# Mutating a nanobody against an archaeal MoaD/ThiS family protein

Target, a MoaD/ThiS family protein from Archaea: MDLFIQKFNQSLFYYSIGFMRIKVALYPEKNNSDLKIKSENATVLDVLTKLNIKPDTVIVMRDSKPIPVDDNINDGDKLKIIKVASGG

Starting nanobody, numbered sequentially rather than by an antibody scheme: QVQLVESGGGLVQAGDSLRLSCAASGLTVSNYIMGWFRQAPGREREFVASIVSEDVELYGTDSVKGRFAISRDNAKNTMYLQMNSLKPEDTAVYYCAASKSGPWESDFDYWGQGTQVTVSS

Structure prediction before any mutation:
């Protein structure tokens, strides 16, 4: 029913069915996003693709450590995506 | 030729709401990363919000994220910024912009001329 869907469109429960939720922060601009990612086989590269970011232009960090783009992501992850100088 | 035209700015009181519009021509808003930036006098231009894709939105600060909402209407080829609970520190010229490549400010190649928002206390 439309009323039921409206209530769940405003709740995290409906958005989390079949998805994981992560937080990303883009630097140096300090842009933030909550992302929904399909839960199976999701990687850092999938996050970069959703953000339209070329993987060779950034360093991705989790828990203050750089991680590779083929690393898996988990529900609740907080990623920092840091733009690197391209030599330009 | 690409043209982005902002509208909806004005003088309002603290606590008020405003909705800014960015009408696009020469590009299709659903094919671009669309964004809002603002610049207060004597300050550097700062990022406000962007739509990277149908379900990816970025916001510049947590305060903006809780009060501002970006959206677009693909049928009207228009982007919006809903600004609620406005504060005097939101006073700035607001610019819409478009990027064909990435979400970084330097990736935005097309810019509107801006619309003034002034929030009095």
């Amino acid at each position: 029913m439309d009323l039921f869907i409206q209530k769940f469109n405003q709740s995290l429960f409906y958005y989390s069915i079949g998805f994981m939720r992560i937080k990303v922060a883009l630097y140096p601009e300090k842009n933030n996003s909550d992302l929904k990612i399909k839960s199976e086989n999701a990687t850092v590269l999938d996050v970069l693709t959703k953000l339209n970011i070329k993987p060779d232009t950034v360093i991705v960090m989790r828990d203050s450590k750089p991680i590779p783009v083929d690393d898996n992501i988990n529900d609740g992850d907080k990623l920092k995506i840091i733009k690197v100088a391209s030599g330009g | 030729q690409v043209q982005l035209v902002e509208s909806g700015g004005g003088l309002v009181q603290a606590g008020d709401s405003l909705r800014l519009s960015c009408a696009a021509s020469g590009l299709t808003v659903s094919n671009y990363i669309m964004g809002w930036f603002r610049q207060a006098p004597g300050r550097e231009r700062e990022f406000v919000a962007s739509i990277v894709s149908e379900d990816v939105e970025l916001y510049g600060t947590d305060s903006v994220k809780g009060r501002f909402a970006i959206s677009r209407d693909n049928a009207k080829n228009t982007m919006y910024l809903q600004m609620n609970s406005l504060k005097p520190e939101d006073t700035a010229v607001y610019y819409c912009a478009a990027s064909k490549s990435g979400p970084w400010e330097s990736d935005f190649d097309y810019w509107g001329q801006g619309t003034q928002v002034t929030v009095s206390s």

All structures and binding effects here are computed, and none has been tested experimentally.

## Round 1: tryptophan in place of Tyr59, phenylalanine in place of Trp104

This variant is expected to be a stronger binder than the starting nanobody and becomes the reference. In CDR2, Trp59 keeps the backbone hydrogen bond to the target's Asn32. In CDR3, Phe104 trades target Leu26 and Tyr27 for Ile53 and Val58, still touching Glu29 and Lys83. The smaller ring may suit this partly hydrophobic patch, though either mutation could be responsible.

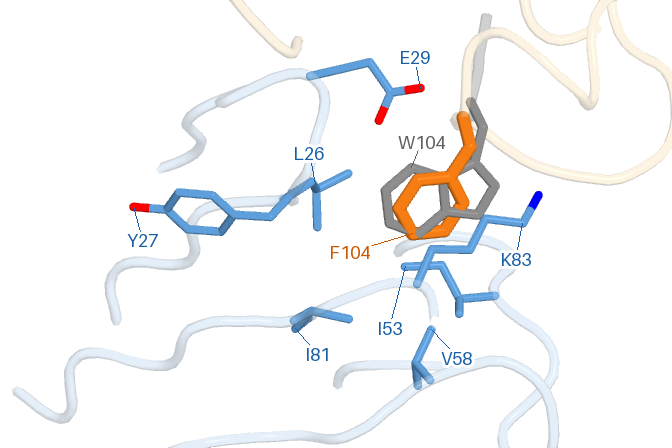
Phenylalanine in place of Trp104 near target Ile53, Val58 and Lys83, with the old side chain gray, the new orange and the target blue. Here and below, any dashes link polar atoms that lie close in one sampled model; the text goes by what most predictions agree on, which may be fewer bonds.

## Round 2: leucine in place of Val52, arginine in place of Leu58

The calculation rates this CDR2 pair about level with the reference, which stays. Leu52 still packs against target Leu51, while Arg58 gives up target Leu26 and Asn31 and hydrogen-bonds to Ser33. The pose shifts, and new backbone bonds may offset the loss of the salt bridge between the nanobody's Asp55 and target Lys50.

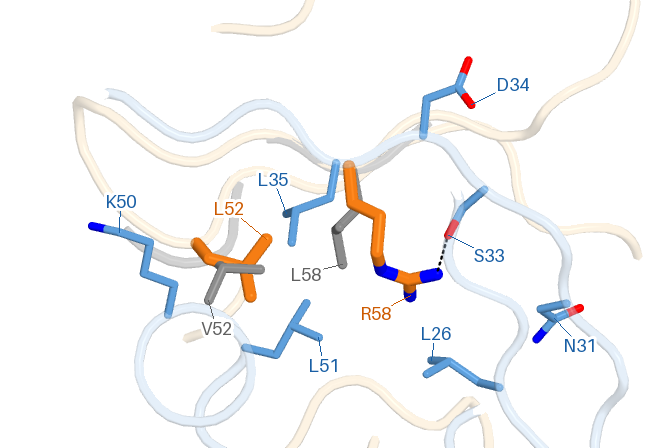
Arginine in place of Leu58 and leucine in place of Val52 near target Ser33 and Leu51, with the old binder overlaid on the new pose.

## Round 3: tyrosine in place of Val56, glutamate in place of Phe104

Predicted affinity is far lower, and no reliable complex emerges. In the reference, CDR2's Val56 rests against target Leu35 and Lys50. Tyrosine may crowd that spot, while glutamate would bring negative charge to hydrophobic residues and the target's Glu29.

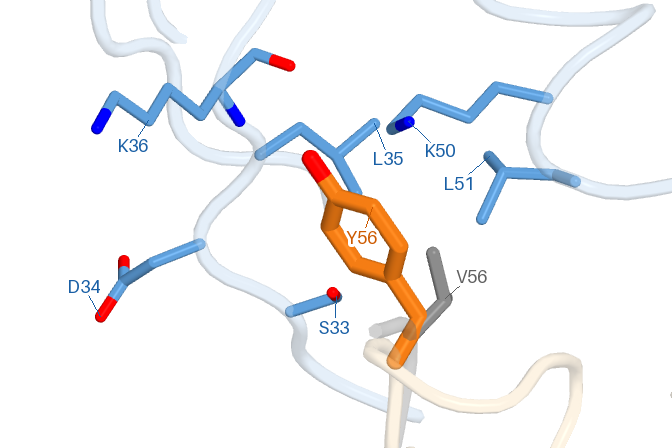
Tyrosine in place of Val56 near target Leu35 and Lys50, overlaid on the reference pose.

## Round 4: valine in place of Gly102, serine in place of Pro103

The calculation strongly disfavors these CDR3 mutations and cannot settle on a binding mode. Gly102 only grazes target Asn52, but Pro103 packs against target Leu26 and Ile53. Serine offers less nonpolar surface, and replacing both glycine and proline may reshape the loop.

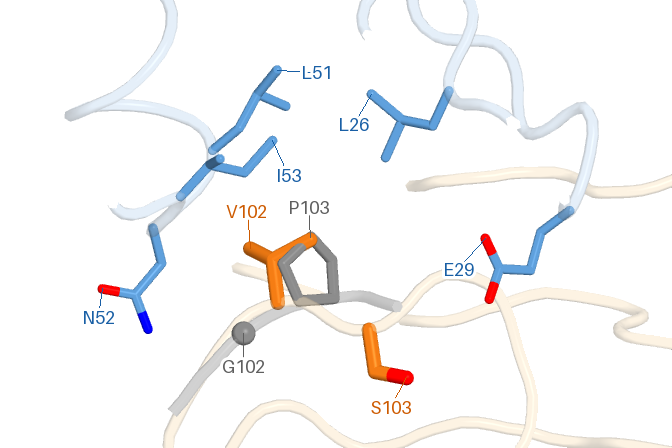
Serine in place of Pro103 and valine in place of Gly102 near target Leu26, Asn52 and Ile53, overlaid on the reference pose.

## Round 5: threonine in place of Leu58, tyrosine in place of Pro103

This design is far inferior by the score, and its placement is uncertain. Leu58 had touched target Leu26, Asn31 and Ser33. Tyrosine may be too bulky for the proline's site, although threonine's share in the result is unknown.

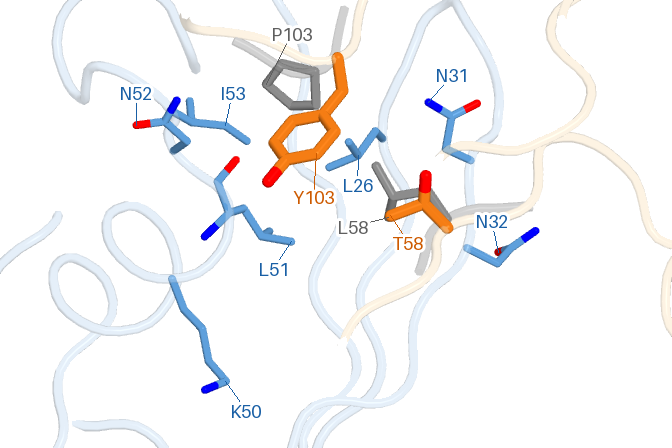
Tyrosine in place of Pro103 and threonine in place of Leu58 near target Leu26, Asn31 and Ile53, overlaid on the reference pose.

## Round 6: threonine in place of Val52, leucine in place of Phe104

A weaker binder is expected, so the reference stands. Thr52 adds a hydrogen bond to the backbone of target Lys50, but the nanobody's Asp55 loses its salt bridge there. Leu104 reaches target Leu26 yet leaves Ile53 and Val58, suggesting that it fills the patch less well than a flat ring.

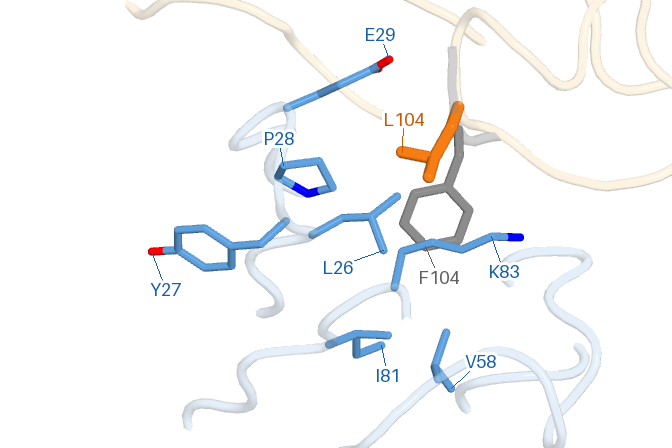
Leucine in place of Phe104 near target Leu26, Val58 and Lys83.

## Round 7: proline in place of Leu58, lysine in place of Trp59

Predicted affinity is higher, and both mutations are carried forward. Lys59 retains the backbone bond to target Asn32, lies along Asn32, Ser33 and Asp34, and forms a salt bridge with Asp34. Pro58 makes little contact, while the nanobody's Ser50 and Asp55 gain hydrogen bonds to target Asn31 and Lys36, respectively. A long, positive side chain plausibly suits this polar strand, though proline may also help by stiffening CDR2.

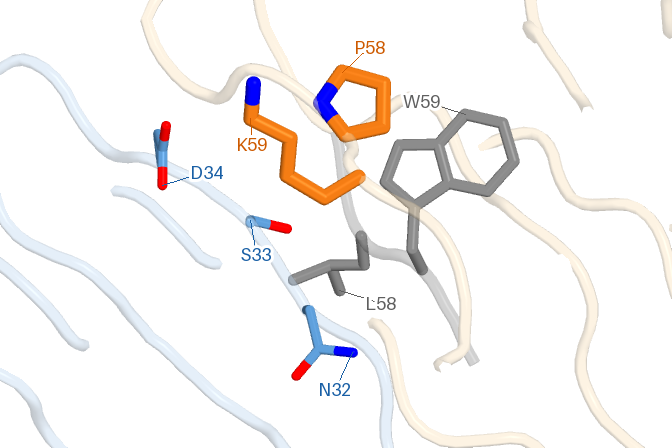
Lysine in place of Trp59 and proline in place of Leu58 beside target Asn32, Ser33 and Asp34, with the old binder overlaid on the new pose.

## Round 8: aspartate in place of Glu57, tyrosine in place of Lys59

By the score, this CDR2 pair is far inferior. Asp57 keeps its backbone bond to target Asp34 but lacks glutamate's salt bridge to target Arg21. Neutral Tyr59 cannot pair with Asp34. The nanobody's Lys65 takes over that pairing, apparently without making up the losses.

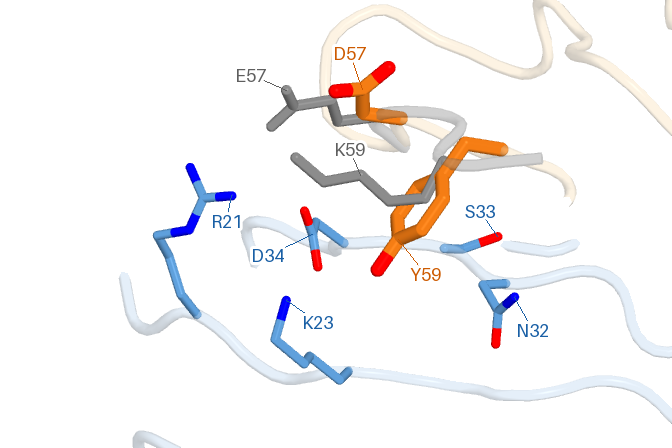
Tyrosine in place of Lys59 and aspartate in place of Glu57 near target Arg21 and Asp34.

## Round 9: alanine in place of Ser101, proline in place of Ser106

The variant is expected to be a much weaker binder, with no dependable pose. In CDR3, Ser101 had bonded through its backbone to target Asn52, and Ser106 only brushed target Lys83. These contacts explain little, but proline may distort the loop.

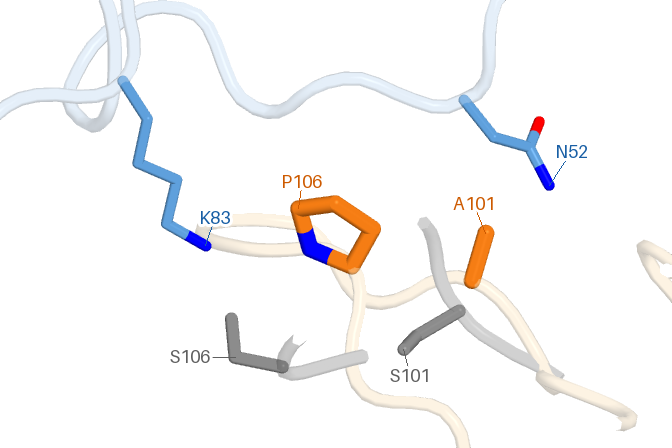
Proline in place of Ser106 and alanine in place of Ser101 near target Asn52 and Lys83, overlaid on the reference pose.

## Round 10: threonine in place of Glu105, tyrosine in place of Phe108

The calculation favors this CDR3 pair, which becomes the reference. Thr105 keeps the backbone bond to target Glu29 and adds another hydrogen bond to it. Replacing a negative charge with a hydroxyl beside that acid is a likely benefit. Position 108 has no lasting target contact with either ring, though an indirect effect is possible.

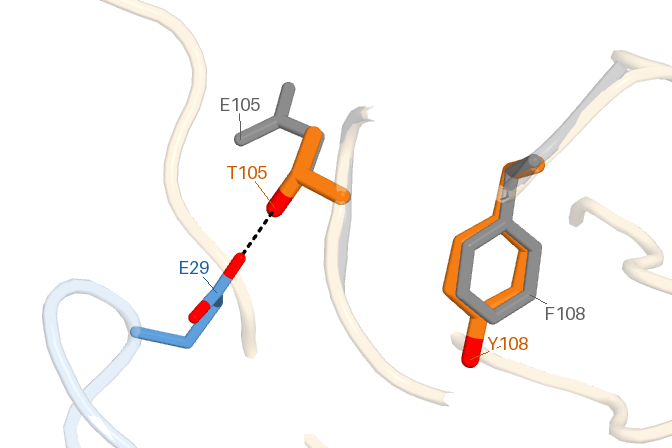
Threonine in place of Glu105 and tyrosine in place of Phe108, shown with target Glu29.

## Round 11: valine in place of Pro103, glycine in place of Phe104

Predicted affinity is much lower, and the model finds no convincing complex. The original residues together cover target Leu26, Ile53 and Val58. Removing both rings probably strips away hydrophobic packing and loosens CDR3.

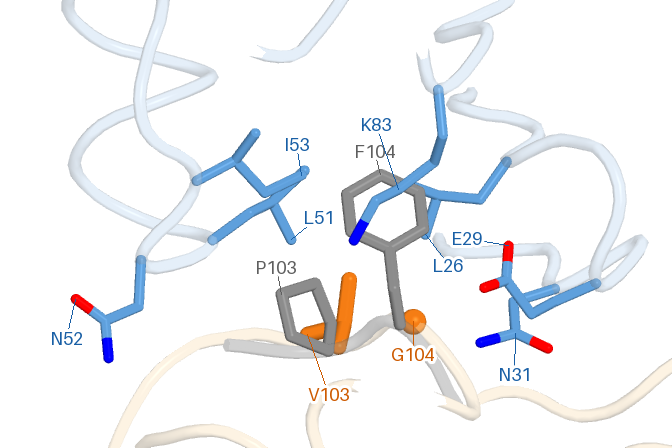
Glycine in place of Phe104 and valine in place of Pro103 near target Leu26, Ile53 and Lys83.

## Round 12: glycine in place of Val56, leucine in place of Phe104

These mutations are heavily disfavored by the calculation, leaving the binding mode unresolved. Glycine has no side chain to replace Val56 against target Leu35 and Leu51. With the ring at 104 also gone, both loops probably lose nonpolar contact.

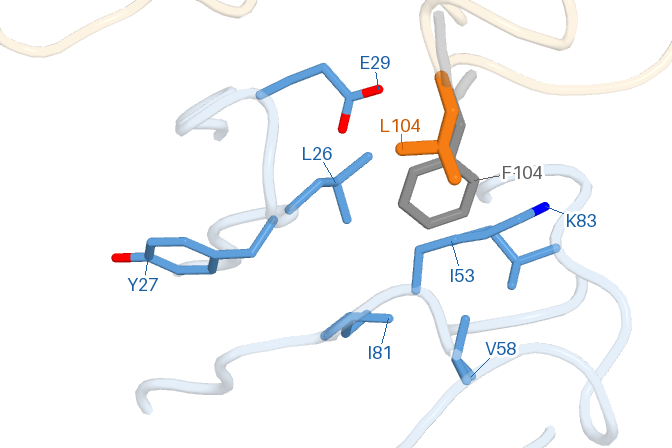
Leucine in place of Phe104 near target Leu26, Ile53 and Val58, overlaid on the reference pose.

## Round 13: arginine in place of Glu57, tyrosine in place of Lys59

A far weaker binder is expected. Arginine removes a like-charge pairing with target Asp34, but loses the backbone bond to it and merely skims target Ser33. Tyr59 keeps only its backbone bond to target Asn32. Moving the positive charge to position 57 thus fails to recreate the salt bridge.

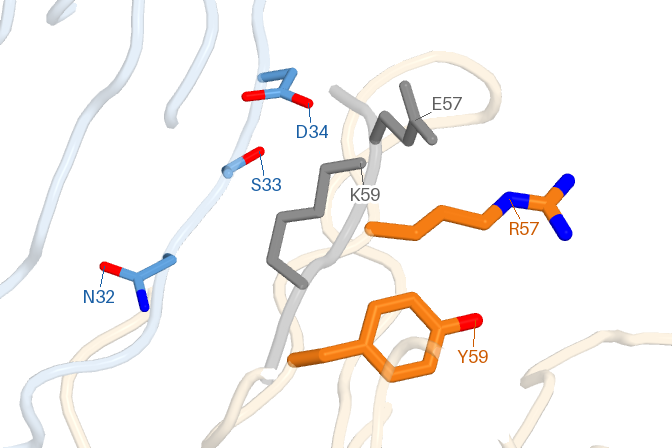
Tyrosine in place of Lys59 and arginine in place of Glu57 beside target Asn32, Ser33 and Asp34.

## Round 14: glutamate in place of Asp55, arginine in place of Thr105

This variant is inferior by the score. In CDR2, the longer Glu55 holds the backbone bond to target Lys36 but loses the salt bridge to Lys50. Arg105 drops threonine's extra hydrogen bond to target Glu29 and forms no salt bridge. Complementary charge seems to need the right geometry too.

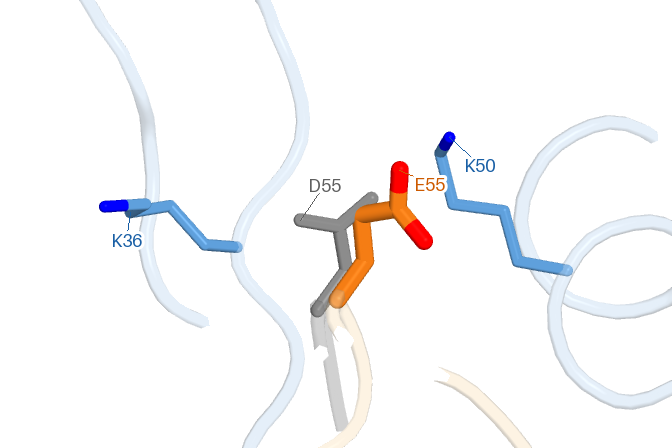
Glutamate in place of Asp55 near target Lys36 and Lys50.

## Round 15: isoleucine in place of Thr105, leucine in place of Asp107

Predicted affinity falls far below the reference's. Ile105 is branched like threonine but lacks a hydroxyl, and the extra bond to target Glu29 disappears. Leu107 loses CDR3's faint contact with target Lys83. Nonpolar groups may suit these charged neighbors poorly, although the contacts hardly explain so large a drop.

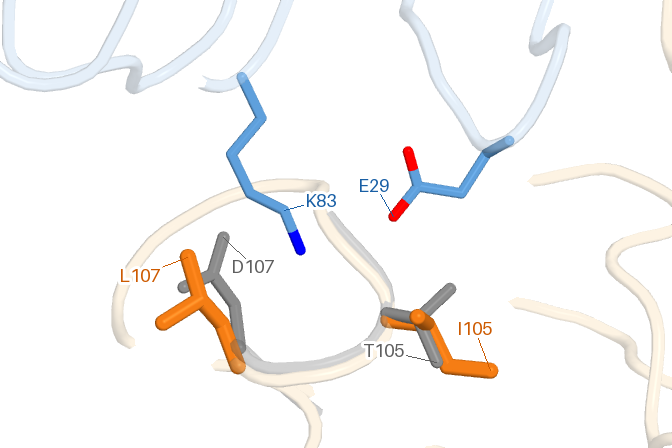
Isoleucine in place of Thr105 and leucine in place of Asp107, shown with target Glu29 and Lys83.

## Round 16: proline in place of Ser101, glutamate in place of Asp107

The pair is far inferior by the score and yields no trustworthy pose. Ser101 and Asp107 had only marginal contact with target Asn52 and Lys83, respectively, so a change in CDR3's shape is a likelier cause than lost contacts.

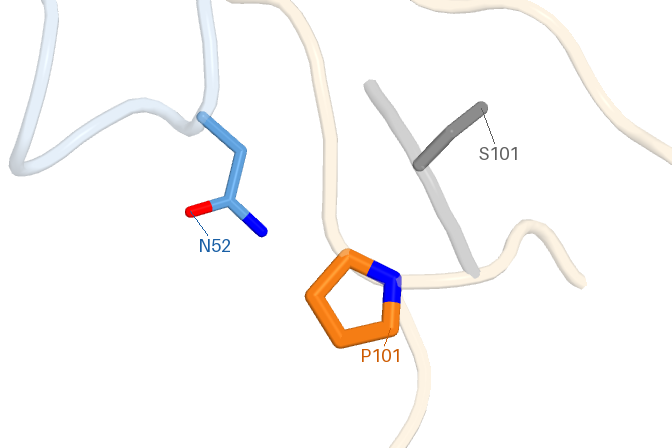
Proline in place of Ser101 near target Asn52, overlaid on the reference pose.

## Round 17: tyrosine in place of Lys59, tryptophan in place of Phe104

The calculation disfavors restoring these two starting residues. Trp104 adds contact with target Ile81 and a hydrogen bond to the backbone of target Tyr27. However, the pose shifts, and Tyr59 loses both the bond to target Asn32 and the salt bridge to Asp34. Those CDR2 losses may outweigh the larger ring's gains.

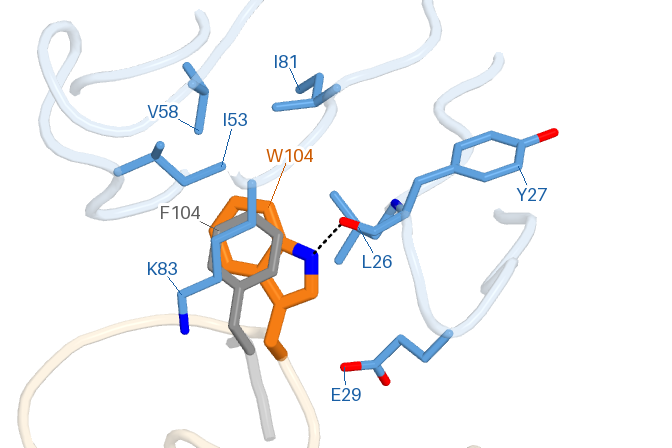
Tryptophan in place of Phe104 near target Tyr27, Ile81 and Lys83.

## The final design

The best design comes from round 10 and carries Pro58, Lys59, Phe104, Thr105 and Tyr108. Its interface is modeled with confidence, and it is expected to be a much stronger binder than the starting nanobody.

Final sequence: QVQLVESGGGLVQAGDSLRLSCAASGLTVSNYIMGWFRQAPGREREFVASIVSEDVEPKGTDSVKGRFAISRDNAKNTMYLQMNSLKPEDTAVYYCAASKSGPFTSDYDYWGQGTQVTVSS

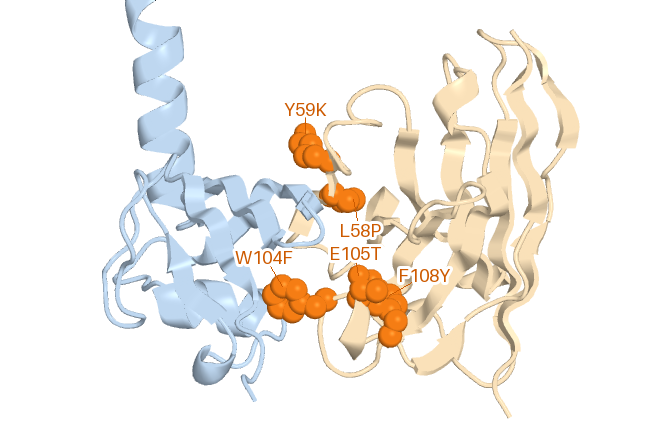
The final complex, with the target pale blue, the nanobody pale orange and the mutated side chains as orange spheres.

## What this target wants from a binder

In CDR3, the predictions favor proline at 103 and an aromatic ring at 104, with phenylalanine in the best design, against the target's Leu26, Ile53 and Val58. At 105, they favor a small hydrogen-bonding side chain facing target Glu29.

In CDR2, they favor lysine at 59 for target Asp34, the short aspartate at 55 for target Lys50, and a compact hydrophobic residue at 56 for target Leu35 and Leu51. The backbone at positions 55, 57, 59 and 60 should stay hydrogen-bonded to the target strand from Asn32 to Lys36.

The calculations argue against replacing Pro103, losing the ring at 104, returning to tyrosine at 59, or adding proline at 101 or 106. Because every mutation was tried with a partner, these preferences for single positions remain inferences.